# Fitting a nanobody to cysteine dioxygenase

A surface that mixes charged and oily side chains poses a chemical problem: a binder must cover the nonpolar groups without stranding charges away from water. Here that surface belongs to cysteine dioxygenase from Candidatus Vogelbacteria bacterium, and the binder is a nanobody. Every structure and binding effect described is a computer prediction, not a measurement.

Target sequence, possibly a single domain: MSCKPKRKVLFKNPDIVIFTLTWQPGDRGTIHRHSGSHMSLTKVLRGQIIETHFDKATDKYVESSSQFYSAGQVVQDGGLDAHRLSNGSNDITVTLHTEMPPMNEIQIPNEKIILWHKPITQPHT

Starting nanobody: QVQLQESGGGLVQPGGSLRLSCAASGTNADLDNSGWYRQAPGKERELVASINFIDTALYAESVEGRFTISRDNVKNTLYLQMNSLKPEDTAMYYCRDYESDSWGQGTQVTVSS

Predicted complex (target, then binder):
Amino acid sequence: MSCKPKRKVLFKNPDIVIFTLTWQPGDRGTIHRHSGSHMSLTKVLRGQIIETHFDKATDKYVESSSQFYSAGQVVQDGGLDAHRLSNGSNDITVTLHTEMPPMNEIQIPNEKIILWHKPITQPHT
Amino acid sequence: QVQLQESGGGLVQPGGSLRLSCAASGTNADLDNSGWYRQAPGKERELVASINFIDTALYAESVEGRFTISRDNVKNTLYLQMNSLKPEDTAMYYCRDYESDSWGQGTQVTVSS
Repeated sequence: MSCKPKRKVLFKNPDIVIFTLTWQPGDRGTIHRHSGSHMSLTKVLRGQIIETHFDKATDKYVESSSQFYSAGQVVQDGGLDAHRLSNGSNDITVTLHTEMPPMNEIQIPNEKIILWHKPITQPHT
Repeated sequence: QVQLQESGGGLVQPGGSLRLSCAASGTNADLDNSGWYRQAPGKERELVASINFIDTALYAESVEGRFTISRDNVKNTLYLQMNSLKPEDTAMYYCRDYESDSWGQGTQVTVSS
């Protein structure tokens, strides 16, 4: 059974969001890319995460490589290629995520990028 | 699989109000990154409003100030409050979940003509 993990936001402001994801066995995230102006860090707090990388072959993503991370390790999600995280264990996995700034866009696989206008989230600078 | 069901459409007079709802169900279904779209007869489907998991919202210029998107994470439901409705708001309204790329079946909004 494959589902997306459950998210819990711990802190947010205009410049940073910090949240956890709790992954049941078989849970996986979306295939996505990060922009070079966006910083994303993921720390594995419990369990194992598989990071799967994808290349675009013709008109679809094809799995190119994967690696896993155990508790205490960090996945820096600032890469240029498409990737997906998934639970690499038969038990609960918990990850801690930090995004700077919080993403104001979302990417739908093989389709157009939908943008929220970057809010003026700084209080009256 | 995420399933989306819209409701709350109907016939309303110009200047009136409606509140649309979109209930999400399925395993770990949520509406963290989601939106409302509409399609009038003979026109292309257009974005009306969207909201992300930290409650940042974006509105089409034609509805800004009149429509409000919101989400109830306990009920796993997305809302669109539509005020000051105009005949040009007549359309089929669709809910979309971006993470699963799922669409609802739509609910018709008709502003009296």

Numbering is sequential along each chain and follows no antibody scheme. Each step is compared with the parent sequence, the best design up to that point. Edited residues belong to the binder, and the residues they touch belong to the target.

## CDR2 and its neighboring loops

Step 1 puts lysine in place of Leu58, which rests against the target's Trp116. The variant scores level with the parent sequence, which is kept. The lysine only grazes Asn104, and binder Asn33 and Tyr98 also lose touch with Trp116, so these contacts seem dispensable here.

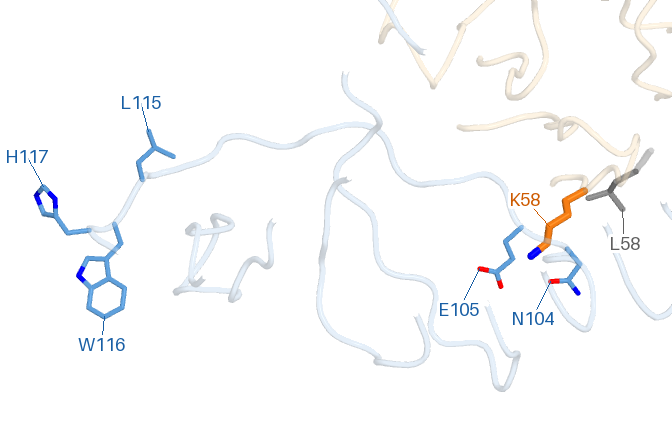
Lysine in place of Leu58 near target Asn104 and Trp116, with the old side chain gray, the new one orange and target residues blue. Here and below, any dashes link polar atoms that lie close in one sampled model; the text goes by what most predictions agree on, which may be fewer bonds.

Step 2 tries tryptophan in place of Phe53, which lies against Arg7, Val9, Val17 and Phe19. The edit is expected to hurt. No reliable binding arrangement emerges; perhaps the double ring is too bulky for this patch.

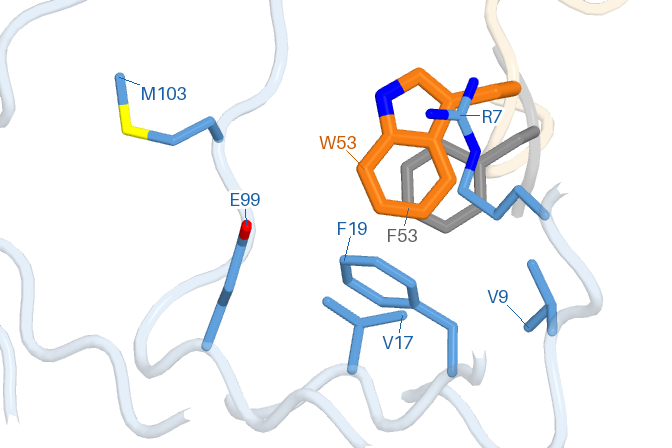
Tryptophan in place of Phe53, with target Arg7, Val9, Val17 and Phe19.

Step 3 combines valine in place of Thr56, threonine in place of Tyr98 and glutamine in place of Glu99. The old residues respectively brush Trp116, cover Ile106, Ile114 and Trp116, and pair with Arg7. This variant scores far below the parent sequence and cannot be placed with confidence. Losing the ring or the charge could be responsible, but the edits cannot be separated.

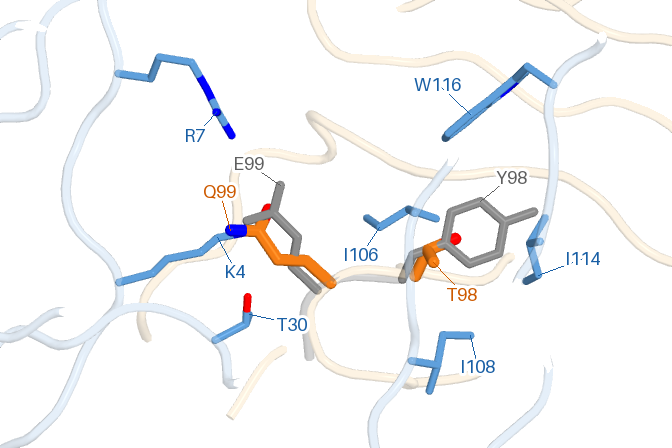
Threonine and glutamine in place of Tyr98 and Glu99, overlaid on the earlier pose near target Arg7, Ile106 and Trp116.

Step 4 brings glutamate in place of Asp30, methionine in place of Ile51 and lysine in place of Asn52. Asp30 forms a salt bridge with Lys4, while Ile51 skims Trp116 and Asn52 leans on it. The result is a far poorer predicted binder. With no trustworthy pose, the cause stays unclear.

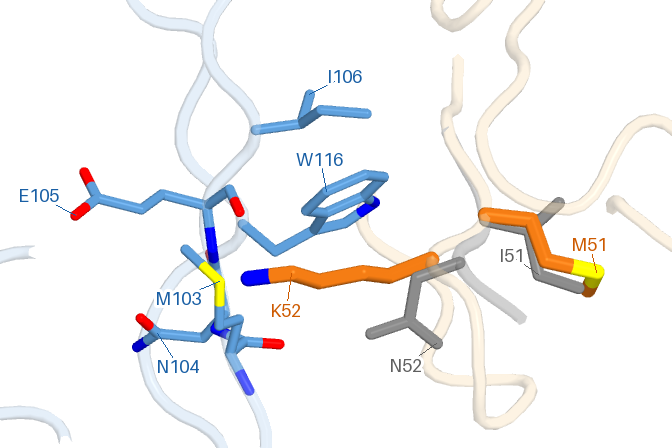
Methionine and lysine in place of Ile51 and Asn52, overlaid on the earlier pose near target Met103 and Trp116.

Step 5 has glutamate in place of Asn28, glutamine in place of Phe53 and valine in place of Tyr98. Asn28 hydrogen-bonds to the Lys4 backbone, and the two rings cover the patches around Val17 and Ile106. The set is expected to hurt greatly. Its placement is uncertain, plausibly because so much nonpolar surface goes at once.

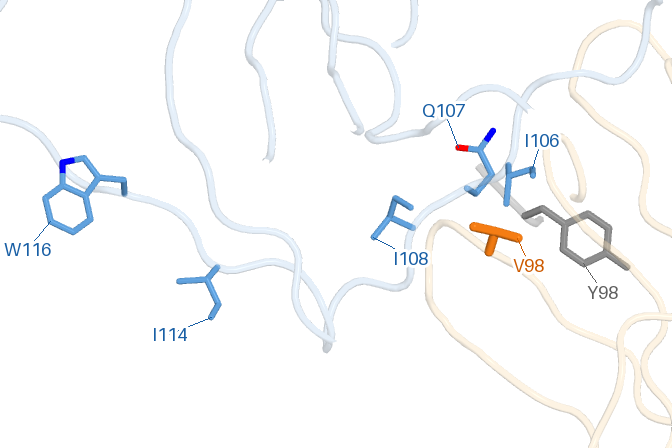
Valine in place of Tyr98, with target Ile106, Ile114 and Trp116.

Step 6 puts threonine in place of Asn28, tyrosine in place of Phe53 and tryptophan in place of Thr56. The old residues respectively bond to the Lys4 backbone, cover the Val17 patch and brush Trp116. The variant scores above the parent sequence and replaces it.

The binder shifts. Tyr53 lies against Arg7, Met103 and the target's Glu99, hydrogen-bonding to that glutamate and to the backbones of the other two. Trp56 spreads over Lys12, Asn13, Pro102 and Trp116, while Thr28 hardly reaches Lys4. The new hydroxyl and broad ring may both contribute, though this step alone cannot assign credit.

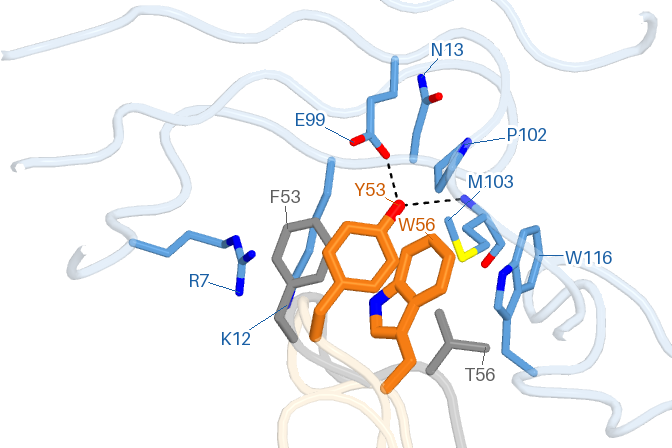
Tyrosine and tryptophan in place of Phe53 and Thr56, with target Arg7, Lys12, Glu99, Pro102, Met103 and Trp116.

## The CDR2 tip, from target Arg7 to Trp116

Step 7 returns threonine in place of Trp56, which spans Lys12, Asn13, Pro102 and Trp116. The variant scores below the parent sequence. Threonine hydrogen-bonds to Lys12 and touches Trp116, but that apparently cannot make up for the ring's coverage.

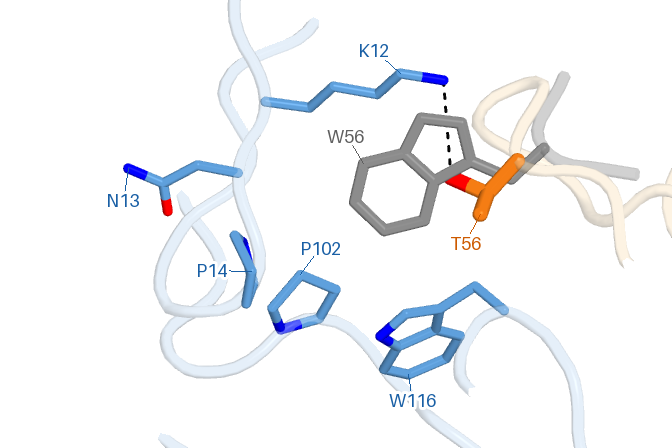
Threonine in place of Trp56, with target Lys12, Asn13, Pro102 and Trp116.

Step 8 sets leucine in place of Trp56, on the same patch. It is a poorer predicted binder. Leucine reaches Pro102 and Trp116 but misses Lys12 and Asn13. Despite new polar contacts elsewhere, a smaller hydrophobic group seems insufficient.

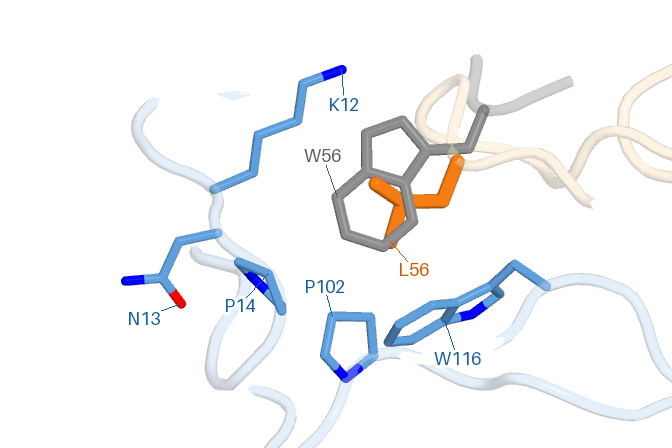
Leucine in place of Trp56, with target Lys12, Asn13, Pro102 and Trp116.

Step 9 uses glutamate in place of Asp55, which now only skims Lys12. The variant scores about even, and the parent sequence stays. Glutamate finds no lasting partner, suggesting there is little to gain by lengthening this acid.

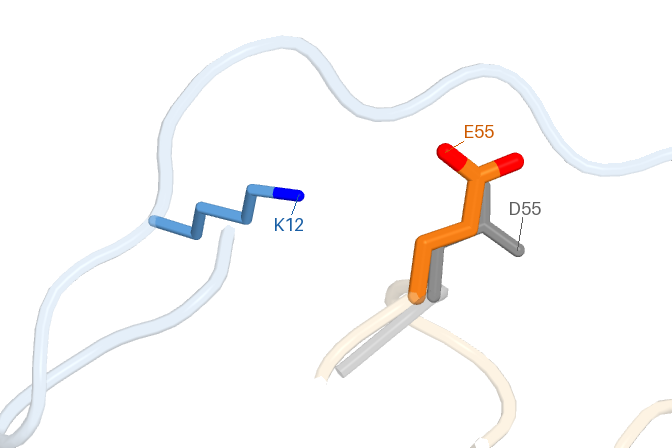
Glutamate in place of Asp55, with target Lys12.

Step 10 restores phenylalanine in place of Tyr53, which bonds to Arg7, Met103 and the target's Glu99. The edit is expected to hurt. The ring returns to Arg7, Val9, Val17 and Phe19 without those hydrogen bonds. Only a hydroxyl differs, so it probably anchors the ring toward the target's acid.

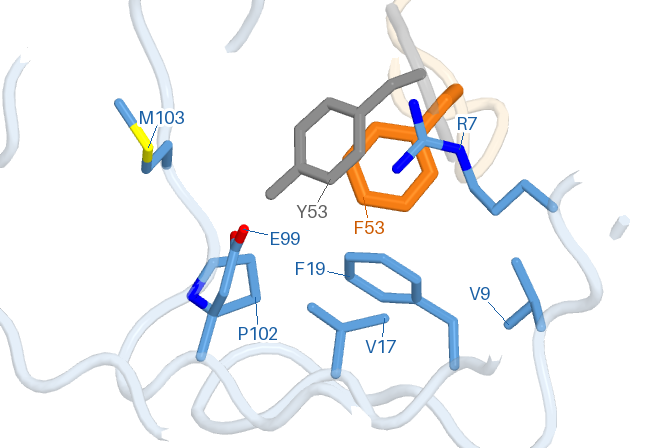
Phenylalanine in place of Tyr53, with target Arg7, Val17, Glu99 and Met103.

Step 11 places valine in place of Trp56, the ring stretching from Lys12 to Trp116. This scores below the parent sequence. Valine touches both but loses Asn13 and Pro102. As with threonine and leucine, insufficient breadth is the likely reason.

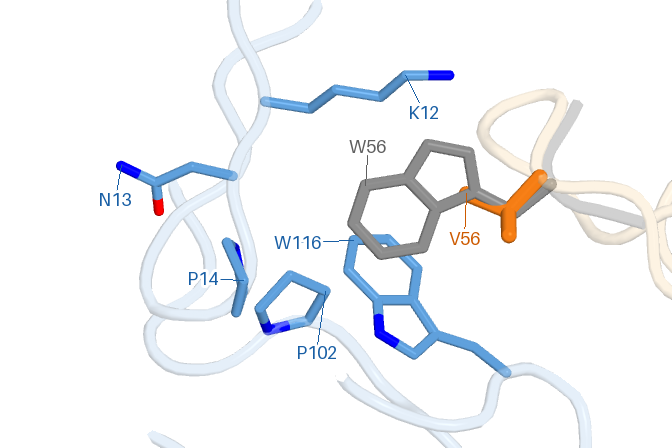
Valine in place of Trp56, with target Lys12, Asn13, Pro102 and Trp116.

## Contacts across the CDRs

Step 12 joins asparagine in place of Asp30, proline in place of Ser50 and leucine in place of Tyr98. Asp30 pairs with Lys4, Ser50 has no stable partner, and Tyr98 touches Ile113. The combination is a poorer predicted binder. In a shifted pose, Pro50 meets Ile113 and Leu115, and Leu98 meets Ile106, Ile108 and Ile113. Asn30 still touches Lys4, but the lost salt bridge, or strain from proline, may outweigh the added packing.

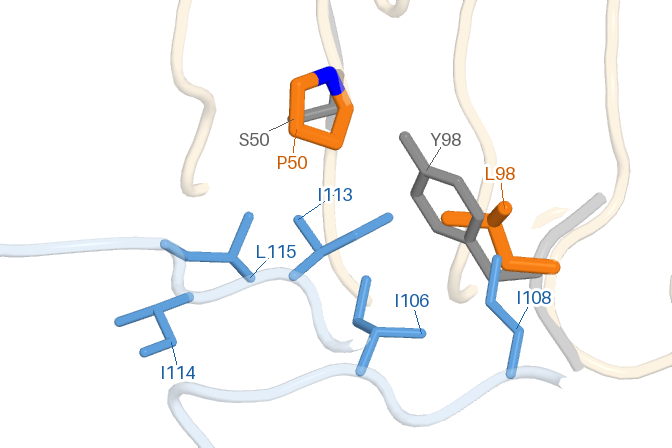
Proline and leucine in place of Ser50 and Tyr98, with target Ile106, Ile108, Ile113 and Leu115.

Step 13 introduces glutamate in place of both Asp32 and Asp55, and histidine in place of Glu99. Asp32 pairs with Arg7, Asp55 grazes Lys12, and the binder's Glu99 now pairs with Lys4. No clear change is expected, and the parent sequence is retained. Glu32 keeps the Arg7 bridge, Glu55 remains marginal, and His99 rests on Thr30. The lost bridge may be expendable because binder Asp30 also serves Lys4.

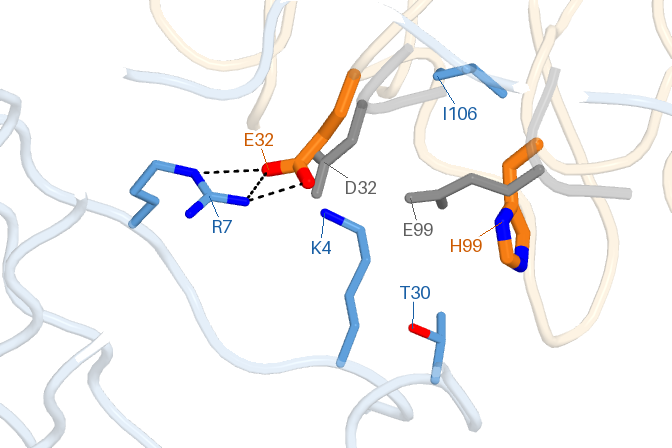
Glutamate and histidine in place of Asp32 and Glu99, with target Lys4, Arg7 and Thr30.

Step 14 tries serine in place of Ile54, which nestles among Val9, Lys12, Val17 and Pro102 and bonds to Lys12 through its backbone. The variant scores far below the parent sequence. The binder moves, and serine retains only Pro102. A small polar group presumably cannot fill this largely oily recess.

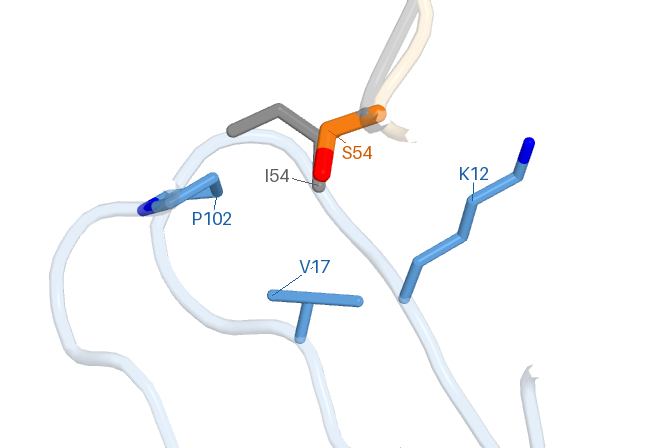
Serine in place of Ile54, with the old binder overlaid on the new pose near target Lys12, Val17 and Pro102.

Step 15 puts tyrosine in place of Asn52, which now sits against Leu115. It is a much poorer predicted binder. No dependable pose is found, possibly because the ring has too little room.

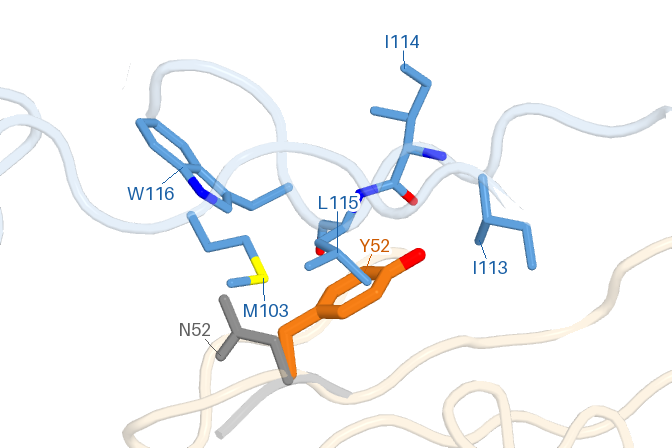
Tyrosine in place of Asn52, overlaid on the earlier pose near target Met103, Leu115 and Trp116.

Step 16 takes serine in place of Arg96, the salt-bridge partner of Glu111. The edit is expected to hurt severely. Serine holds no steady contact and the binder shifts, suggesting that the charge pair helps position CDR3.

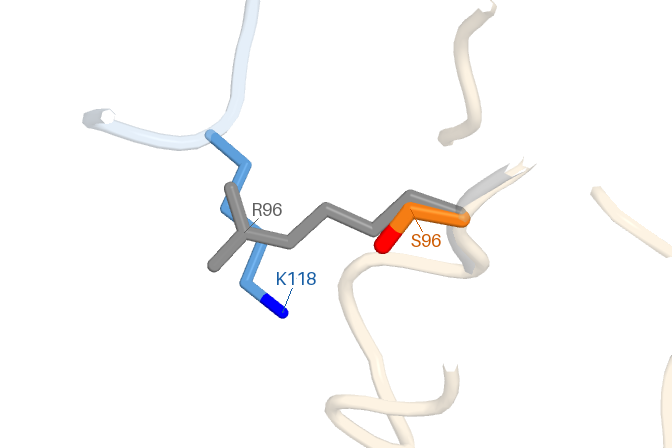
Serine in place of Arg96, with the old binder overlaid on the new pose near target Lys118.

## The target's N-terminus and the CDR2 face

Step 17 sets arginine in place of Thr28, which scarcely touches Lys4. The variant scores above the parent sequence and takes over that role. The arginine lies along Lys4 and hydrogen-bonds to Ser2, as well as to the backbones of the target's Ser2, Arg28 and Gly29. Its reach and multiple donors seem to outweigh repulsion from the target's own Arg28.

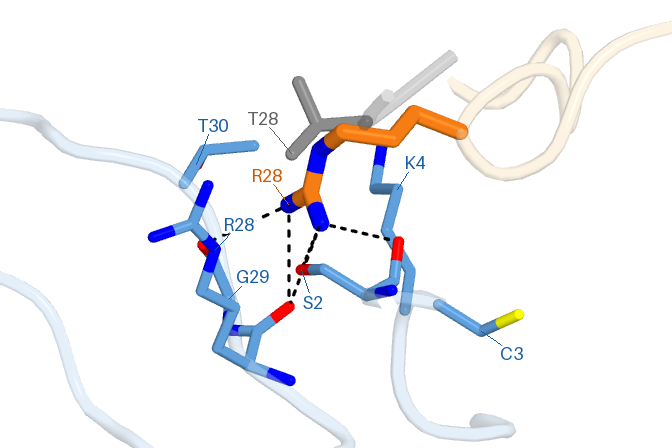
Arginine in place of Thr28, with target Ser2, Lys4, Arg28 and Gly29.

Step 18 has valine in place of Tyr53, which touches Arg7 and bonds to the target's Glu99 and Met103 backbone. This scores far below the parent sequence. The pose changes, leaving valine only a backbone bond to Lys12, and binder Arg28 loses its bonds to the target's Ser2, Arg28 and Gly29 backbones. Removing both ring and hydroxyl probably unseats the loop.

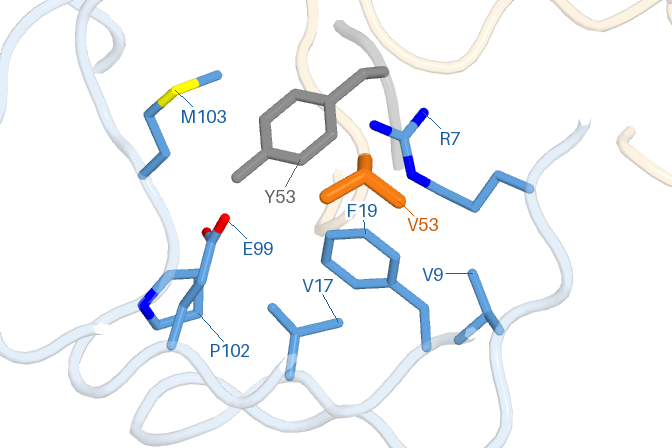
Valine in place of Tyr53, with target Arg7, Val17, Glu99 and Met103.

Step 19 combines alanine in place of Trp56 with histidine in place of both Leu58 and Arg96. Trp56 covers Lys12 through Pro14, Pro102 and Trp116; Leu58 lies along Ile114 through His117; Arg96 pairs with Glu111. The result is a far poorer predicted binder. The pose shifts and none of the new residues keeps a contact. That fits the earlier losses at positions 56 and 96, although each edit's share is unknown.

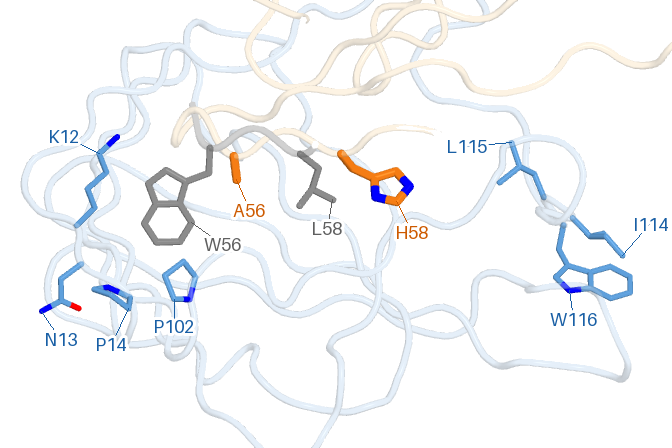
Alanine and histidine in place of Trp56 and Leu58, with target Lys12, Pro102, Leu115 and Trp116.

## What the target wants

The best design overall comes from step 17 and differs from the start by Arg28, Tyr53 and Trp56. It is a far better predicted binder than the starting nanobody, with a moderately confident modelled interface.

Final nanobody: QVQLQESGGGLVQPGGSLRLSCAASGTRADLDNSGWYRQAPGKERELVASINYIDWALYAESVEGRFTISRDNVKNTLYLQMNSLKPEDTAMYYCRDYESDSWGQGTQVTVSS

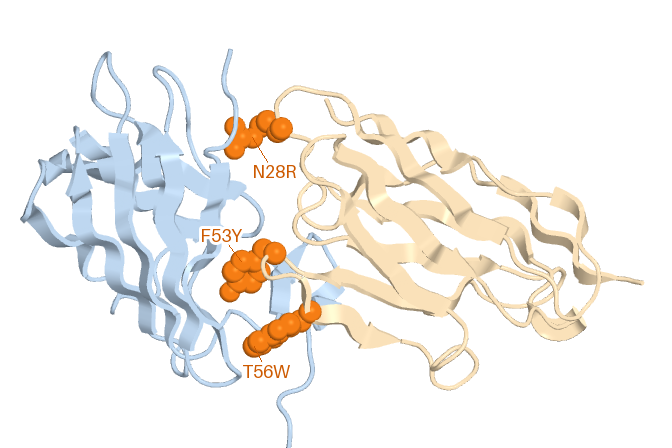
The final complex, with the target pale blue, the binder pale orange and side chains that differ from the start as orange spheres.

The predictions favor a CDR2 with tyrosine at 53 to hydrogen-bond to the target's Glu99 and Met103, hydrophobic isoleucine at 54 against the target's Val17 and Pro102, and broad tryptophan at 56 to span the target's Lys12 to Trp116 patch. They also favor arginine at both flanks: binder position 28 donates hydrogen bonds to target backbone, and position 96 pairs with target Glu111.

Acids at binder positions 30 and 32 complement target Lys4 and Arg7, though neither is tested alone. Positions 55 and 99 appear more tolerant, as does 58 in the starting pose. The predictions argue against shrinking 53, 54, 56 or 96, and against adding bulk with tyrosine at 52 or tryptophan at 53.